The target is a bacterial endonuclease/exonuclease/phosphatase domain-containing protein, or one domain of it: MKLLTLNTHSLIIPEHEAKREIFVDFIAKEQPEVFALQEVNQTASAPLLGEVPAGYYPCPGNNVPLKADNHAAAVAKMLAQRGIHYDWSWLPAKIGYDIYDEGAAVFSRTPITAAENLLLSKSDDYSCWKTRRTLGICAGDVWYYTVHLGWWKDEVEPFAPQWETLSRAAGAKKTAFLLGDFNSEADVRGEGYDLVLRSGWQDTYRLAQERDEGYTVVQAIDGWRDAPDAEAKKRIDQIWCSKAVPVKSSRVVFNGLREPQVSDHAGVLIEL

The starting design is a 69-residue minibinder: QDLTLEELEGKAGPEIQEKAYAKRVEKAREDIYEFKKKHGDHPTDEEMEALLKKLRELLKKKYKEYLNS

This is the structural model for those sequences.
């Protein structure tokens, strides 16, 4: 059983259509049971999507119609064209940069039987760039959450209250996986990573029998920044489980080594 | 053929206004990508608000018309 997460940046990334095809070809090859995407956008002013790809599961409280350029819908369609079925859901949290319905998605080979819409931020204002929501789906009696959390030191929308809300809802499930961009560096102690760990969640990277260096924001991705920052390698994209499970491997994907870069973030692929 | 965005709007029926808006959306995307490249993972609130102000000015006619329709 394989799980994958990627902060895709979707429509913002140069050559996004070609990079989406690289991503879809990898999914078609590896066929993870579940994969989660963050920063999954559609252009808010785009025409309505005509034919909705099969397997769409509407998230409760999502009143935003699918648009023709929705990144998750495009991924679902491209997989279907390859004869591969995934159930999928998408949930926007805000109008990102005033032009995108910015959201997150979860895809599952096992049928989705329920979905959850969690407001994590104090703000519920769709026009506020700090508004955050999490989408969870239930498949095969397991819950999977696509995660995009705030920063530890953000004075307006800090990490800790957002984590507490997520941990309470997901921790009430029999079994849950959290897949995504935690914006908390795993090597920085006494901050968000330690809070998640002390909350009783299990880092699948640490459970893995075989693992690589784990960095999802690496120098090649950072080479696009003007800032004179020290070369920082960060593991901020992570997969957590509500309980300890056997994990065979954890690997960074799309970091330019085995798989080309398709985002400013690399992804994480685990095998259970 | 290569009218400026202002010329397009000044001469425009609805179809040409949509083309001008599409060009502004593409410019906005480029500005967003350059911003992310410059400021990385965690821009300051001031940096993000400055970007949003610039984008709103760039997009204001079509975006506001969209919201009001």
């Amino acid at each position: 059983m394989k799980l994958l997460t990627l902060n895709t940046h979707s429509l913002i990334i140069p050559e996004h259509e070609a990079k989406r095809e690289i991503f879809v070809d990898f999914i078609a090859k590896e066929q993870p049971e579940v994969f989660a995407l963050q920063e999954v956008n559609q252009t808010a002013s785009a025409p309505l999507l005509g034919e909705v790809p099969a397997g769409y599961y509407p998230c409760p409280g999502n009143n935003v119609p699918l648009k023709a350029d929705n990144h998750a819908a495009a991924v679902a369609k491209m997989l279907a064209q390859r004869g591969i079925h995934y159930d999928w859901s998408w949930l926007p949290a805000k109008i990102g940069y005033d032009i995108y319905d910015e959201g997150a998605a979860v895809f599952s080979r096992t049928p989705i039987t329920a979905a959850e819409n969690l407001l994590l931020s104090k703000s519920d204002d769709y026009s506020c760039w700090k508004t955050r929501r999490t989408l969870g789906i239930c498949a095969g009696d397991v819950w999977y959450y696509t995660v995009h959390l705030g920063w530890w030191k953000d004075e307006v929308e800090p990490f800790a209250p957002q984590w507490e809300t997520l941990s309470r809802a997901a921790g009430a499930k029999k079994t849950a996986f959290l897949l995504g961009d935690f914006n908390s560096e795993a090597d920085v102690r006494g901050e968000g990573y330690d809070l998640v760990l002390r909350s009783g969640w299990q880092d699948t990277y640490r459970l893995a029998q075989e693992r690589d260096e784990g960095y999802t924001v690496v120098q090649a991705i950072d080479g696009w920044r003007d800032a004179p920052d020290a070369e920082a390698k960060k593991r901020i994209d992570q997969i957590w489980c509500s309980k300890a499970v056997p994990v065979k491997s954890s690997r960074v994907v799309f970091n330019g080594l085995r798989e080309p870069q398709v985002s400013d973030h690399a992804g994480v692929l685990i095998e259970l | 053929q290569d009218l400026t965005l202002e010329e397009l709007e000044g001469k425009a029926g609805p179809e040409i206004q949509e083309k001008a808006y599409a060009k502004r959306v593409e410019k906005a995307r480029e500005d967003i990508y350059e911003f992310k490249k410059k400021h990385g993972d965690h821009p300051t609130d001031e940096e993000m608000e400055a970007l949003l102000k610039k984008l709103r000015e760039l997009l204001k006619k079509k975006y506001k018309e969209y919201l009001n329709s």

The site is mostly loops, with a few strand residues. The binder's second helix lies against target Leu11, Ile12, Pro14 and Ile99, and its Lys36 reaches target His9 and Glu39. Its third helix lines up Met48, Leu51, Leu52 and Leu55 against target Tyr97, with salt bridges to target Lys130 and Asp98 on either side. All structures here are models, and every binding outcome is predicted from them, not measured. Each round mutates the best binder so far, the parent.

The first round makes Leu52Val and Tyr63Arg, and the modelled interaction gets weaker. Leu52 packs against target Tyr97 and Trp129, whereas the shorter valine only grazes Tyr97 and Asp98. Arg63 finds no lasting partner where the tyrosine rested on target Ile95. Either loss of hydrophobic contact could be responsible, and the parent stays.

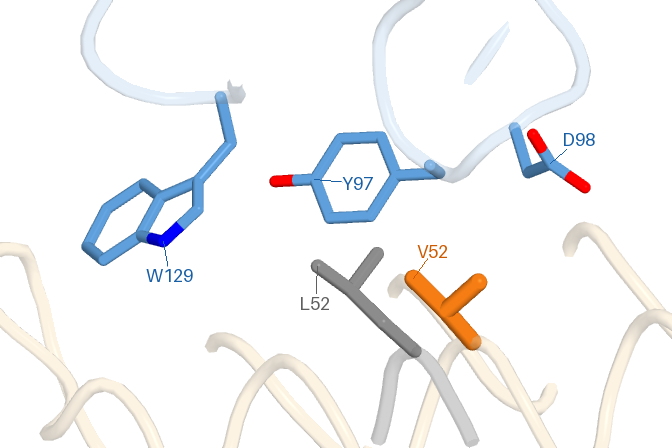
Leu52Val near target Tyr97, Asp98 and Trp129, with the old side chain gray, the new one orange and the target's residues blue. Each close-up shows one of several predicted models, with close polar atoms joined by dashes; the text goes by what most predictions agree on, which may be fewer bonds.

With Val25Phe and Asp41Val, the modelled interaction becomes much weaker. Phe25 makes fuller contact with target Ile99 than valine did, but Val41 cannot keep the aspartate's salt bridge to target Lys234. The binder also shifts, separating its Lys36 from target Glu39. The cost may lie in that displacement as much as in either side chain, and both mutations are dropped.

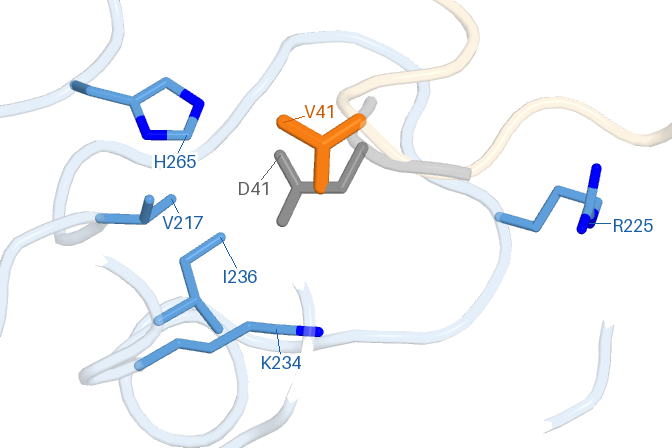
Asp41Val with target Val217, Arg225, Lys234, Ile236 and His265.

Gly10Glu and Asp31Gln come next, and they strengthen the modelled interaction. Neither position holds a steady target contact before or after, so direct contacts do not explain this. Glutamate and glutamine suit helices better than glycine and aspartate, which may help. Elsewhere, binder Arg24 gains a salt bridge and a backbone hydrogen bond to target Asp98, while some contacts with target Ile99 and Trp129 lapse. This variant becomes the parent.

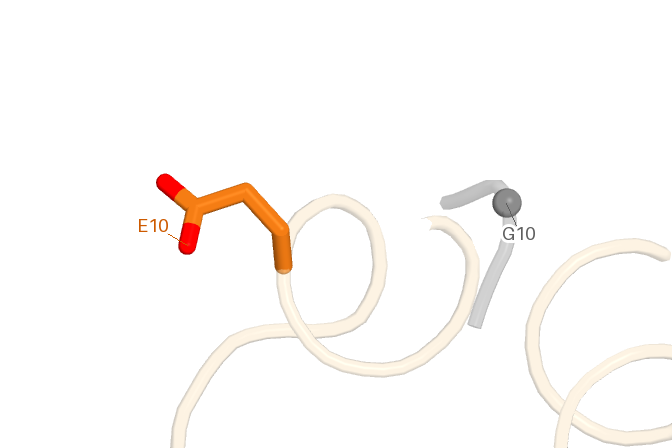
Gly10Glu, with the old binder laid onto the new pose and no target residue near enough to draw.

Tyr33Pro with Leu51Ser leaves the modelled interaction far weaker. In the parent, Tyr33 covers target Ile12, Ile13 and Pro14, and Leu51 leans on target Tyr97. The variant cannot be placed reliably, so its contacts are unknown. Proline probably disrupts the second helix, and serine offers an aromatic ring little to pack against. Neither is kept.

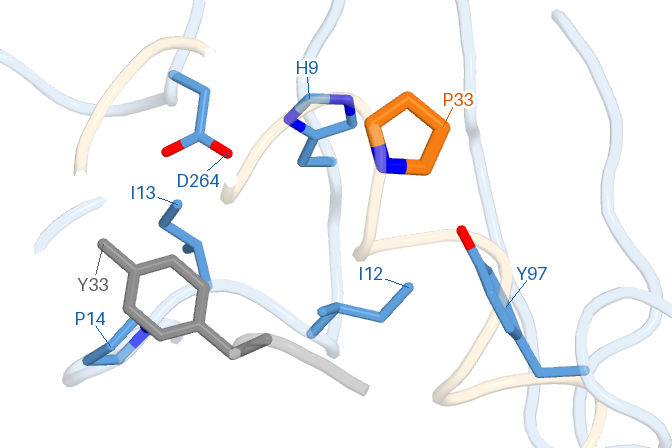
Tyr33Pro, laid onto the parent's pose, with target His9, Ile12, Ile13, Pro14 and Tyr97.

After Tyr21Glu and Lys36Arg, the modelled interaction is stronger. Position 21 touches target Ser45 either way. Lys36 packed on target His9 and Tyr97 and paired with Glu39. Arginine gives up Tyr97 but keeps the rest, adding a hydrogen bond to His9 and a salt bridge to target Asp264. Its broad guanidinium group seems well suited to this acidic pocket, although the round does not separate the two mutations. Binder Val25 and Ile32 also settle onto target Ile99, and binder Arg29 hydrogen-bonds to target Tyr100. Both mutations carry forward.

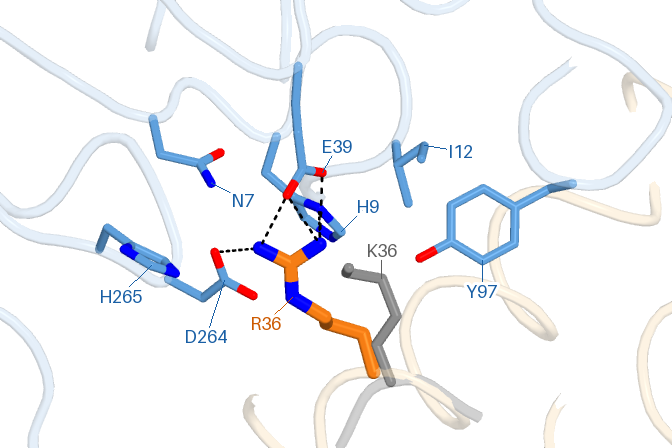
Lys36Arg among target His9, Glu39, Tyr97 and Asp264.

Val25Ile and Ile32Val leave the modelled interaction about the same. Ile25 keeps the valine's contact with target Ile99 but not Thr43. Val32 still meets target Ile12 and Tyr97 and lets go of Ile99, which binder Ala28 now touches. The hydrophobic patch appears to tolerate this reshuffling of similar side chains, and the parent is retained.

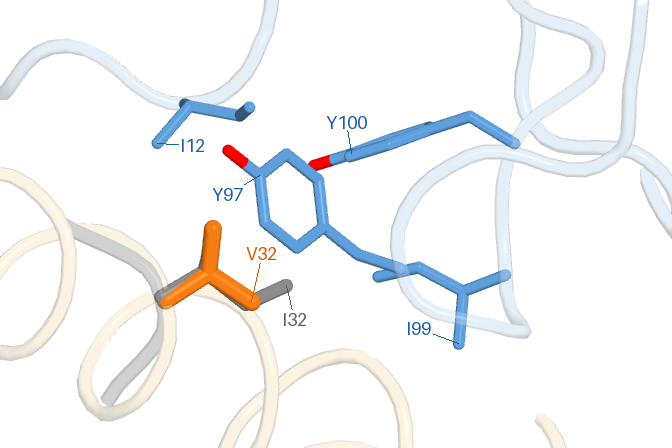
Ile32Val beside target Ile12, Tyr97, Ile99 and Tyr100.

The charge reversals Glu15Lys and Glu30Lys make no appreciable difference to the modelled interaction. Neither position engages the target steadily with either charge, which probably explains the indifference. The parent keeps its glutamates.

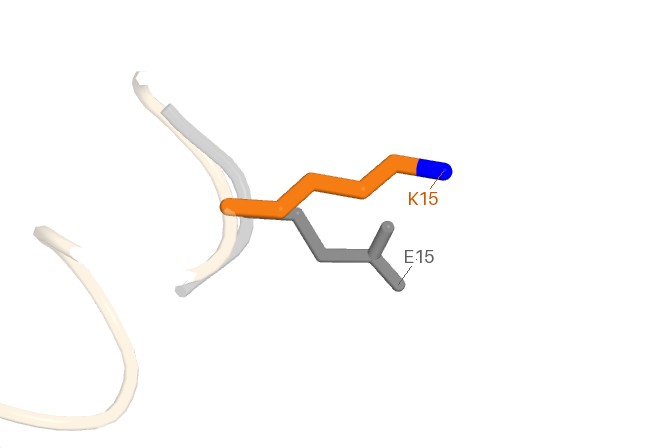
Glu15Lys, with no target residue close enough to show.

Combining Val25Gly with Arg36Lys weakens the modelled interaction. Glycine loses the valine's packing on target Thr43 and most of its contact with Ile99. Lys36 keeps target Glu39 and returns to Tyr97, forfeiting the Asp264 salt bridge and the His9 hydrogen bond. That fits a preference for arginine, but a glycine within the helix could also account for the decline. Both are discarded.

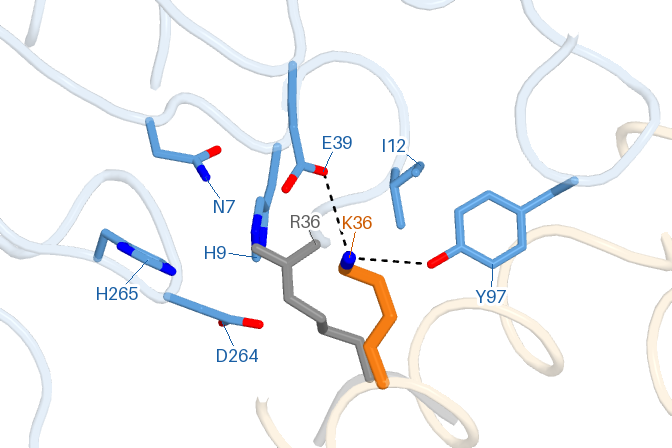
Arg36Lys among target His9, Glu39, Tyr97 and Asp264.

For Arg29Ser and Leu52Ala, the result is a weaker modelled interaction. Arg29 hydrogen-bonds to target Tyr100 and the backbone of Leu11, and serine is too short to do more than brush them. Ala52 falls away from target Tyr97, and the salt bridge between binder Arg56 and target Asp98 also goes. Both positions plausibly need their reach, and the parent stands.

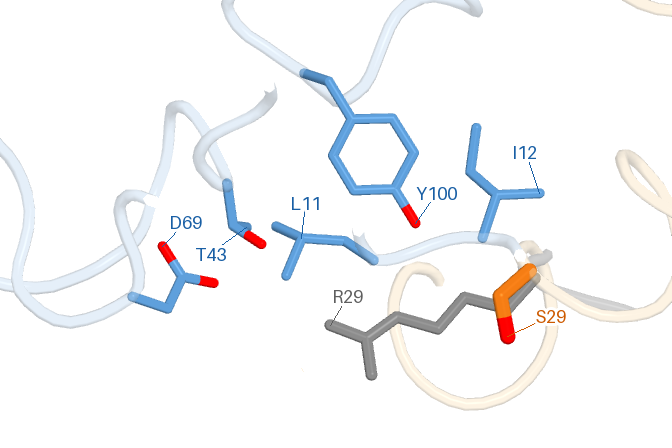
Arg29Ser near target Leu11, Ile12 and Tyr100.

The modelled interaction weakens with Arg29Tyr and Arg56Gln. Tyr29 fills its space well, packing on target Leu11, Ile12, Ile99 and Tyr100 and hydrogen-bonding to Thr43, but it sacrifices the arginine's hydrogen bonds. Neutral Gln56 loses target Asp98 altogether, and binder Arg36 no longer hydrogen-bonds to target His9. The added packing apparently fails to repay these polar losses, so both arginines stay.

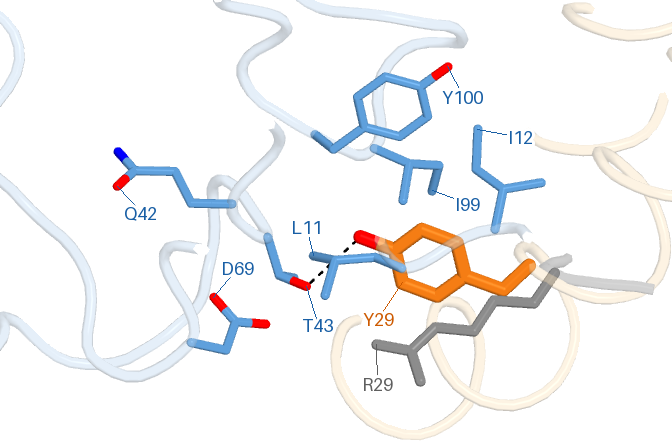
Arg29Tyr with target Leu11, Ile12, Thr43, Ile99 and Tyr100.

Arg24Phe, paired with Ile32Val, gives a weaker modelled interaction. Phe24 trades the arginine's salt bridge and backbone hydrogen bond to target Asp98 for packing on Ile99, while Val32 again releases Ile99. Since valine was tolerated at 32 alongside Val25Ile, the loss of Arg24 is the likelier cause. The parent is unchanged.

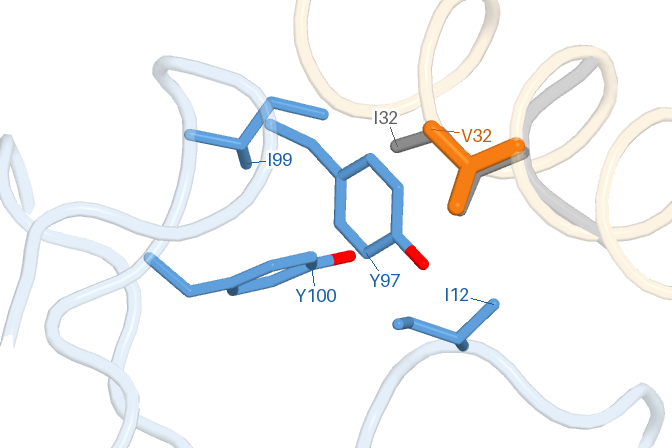
Ile32Val with target Ile12, Tyr97, Ile99 and Tyr100.

Under Val25Asp and His39Leu, the modelled interaction weakens sharply. Asp25 hydrogen-bonds to target Ser45, but it puts a carboxylate against hydrophobic Ile99, where valine sat, and binder Arg24 parts from target Asp98. Leu39 packs on target Trp224, where the histidine only skimmed Gln219. A poorly accommodated charge at 25 is a reasonable suspect, and neither mutation is adopted.

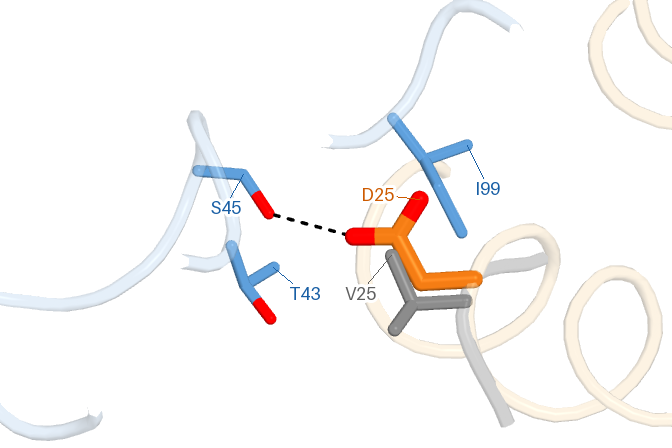
Val25Asp next to target Thr43, Ser45 and Ile99.

Gly40Phe and Leu55Val make the modelled interaction much weaker. Gly40, in the binder's loop, hardly meets the target, while phenylalanine presses on target Val217, Gln219 and Asp264. Val55 largely loses the leucine's hold on target Tyr97. Farther off, binder Arg24 leaves target Asp98 and binder Val25 leaves Ile99. The ring may disturb the loop or the binder's seating, though the shorter residue at 55 could matter as much. The parent remains.

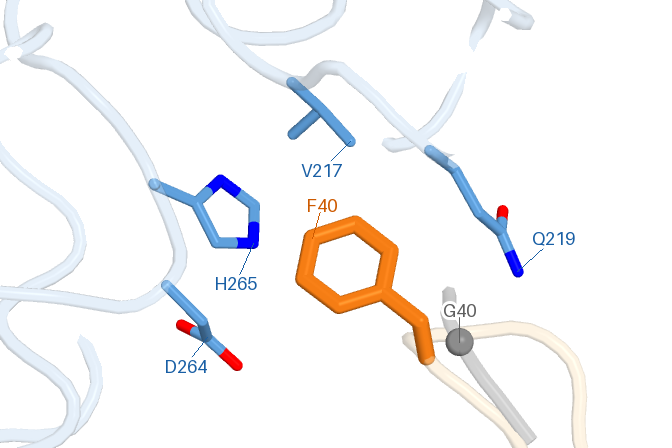
Gly40Phe against target Val217, Gln219, Asp264 and His265.

With Asp41His and Leu51Trp, the modelled interaction comes out weaker. In this parent Asp41 has only glancing target contacts, as does the histidine. Trp51 preserves the leucine's packing on target Tyr97 and adds a hydrogen bond to its backbone. The contacts offer no clear reason for the decline, and the mutations are set aside.

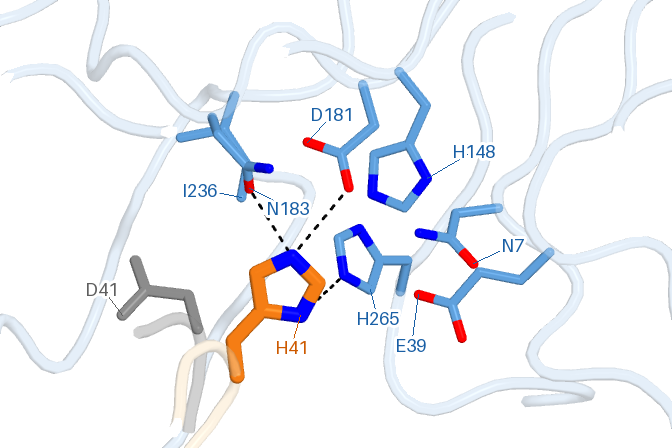
Asp41His near target Asn183, Ile236 and His265.

The best design overall carries Gly10Glu, Tyr21Glu, Asp31Gln and Lys36Arg, and its modelled interaction is far stronger than the starting one, with a confidently predicted interface: QDLTLEELEEKAGPEIQEKAEAKRVEKAREQIYEFRKKHGDHPTDEEMEALLKKLRELLKKKYKEYLNS

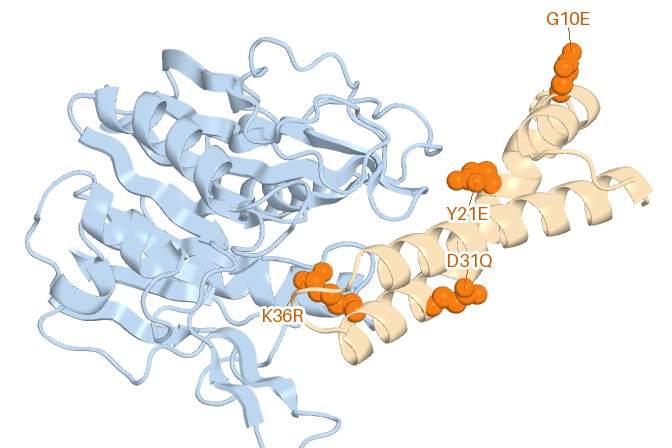
The final complex, with the target pale blue, the binder pale orange and the side chains that differ from the start as orange spheres.

For this target, the predictions favor a hydrophobic centre ringed by long, positive side chains, though paired mutations make each assignment an inference. Target Tyr97 is best served by methionine at binder position 48 and leucines at 51, 52 and 55. The patch around target Ile12 and Ile99 suits valine or isoleucine at binder positions 25 and 32, with binder Tyr33 alongside on target Ile13 and Pro14. Arginine is favored at binder positions 24 and 56 for target Asp98, at 29 for target Leu11 and Tyr100, and at 36 for target His9, Glu39 and Asp264. Away from the interface, helix-friendly residues may help, and charge at binder positions 15 and 30 seems to matter little. The models argue against shortening the leucines, trading arginines for aromatic rings, putting glycine, aspartate or phenylalanine at 25, introducing proline at 33, or replacing the binder's loop residues Gly40 and Asp41 with the side chains tried here.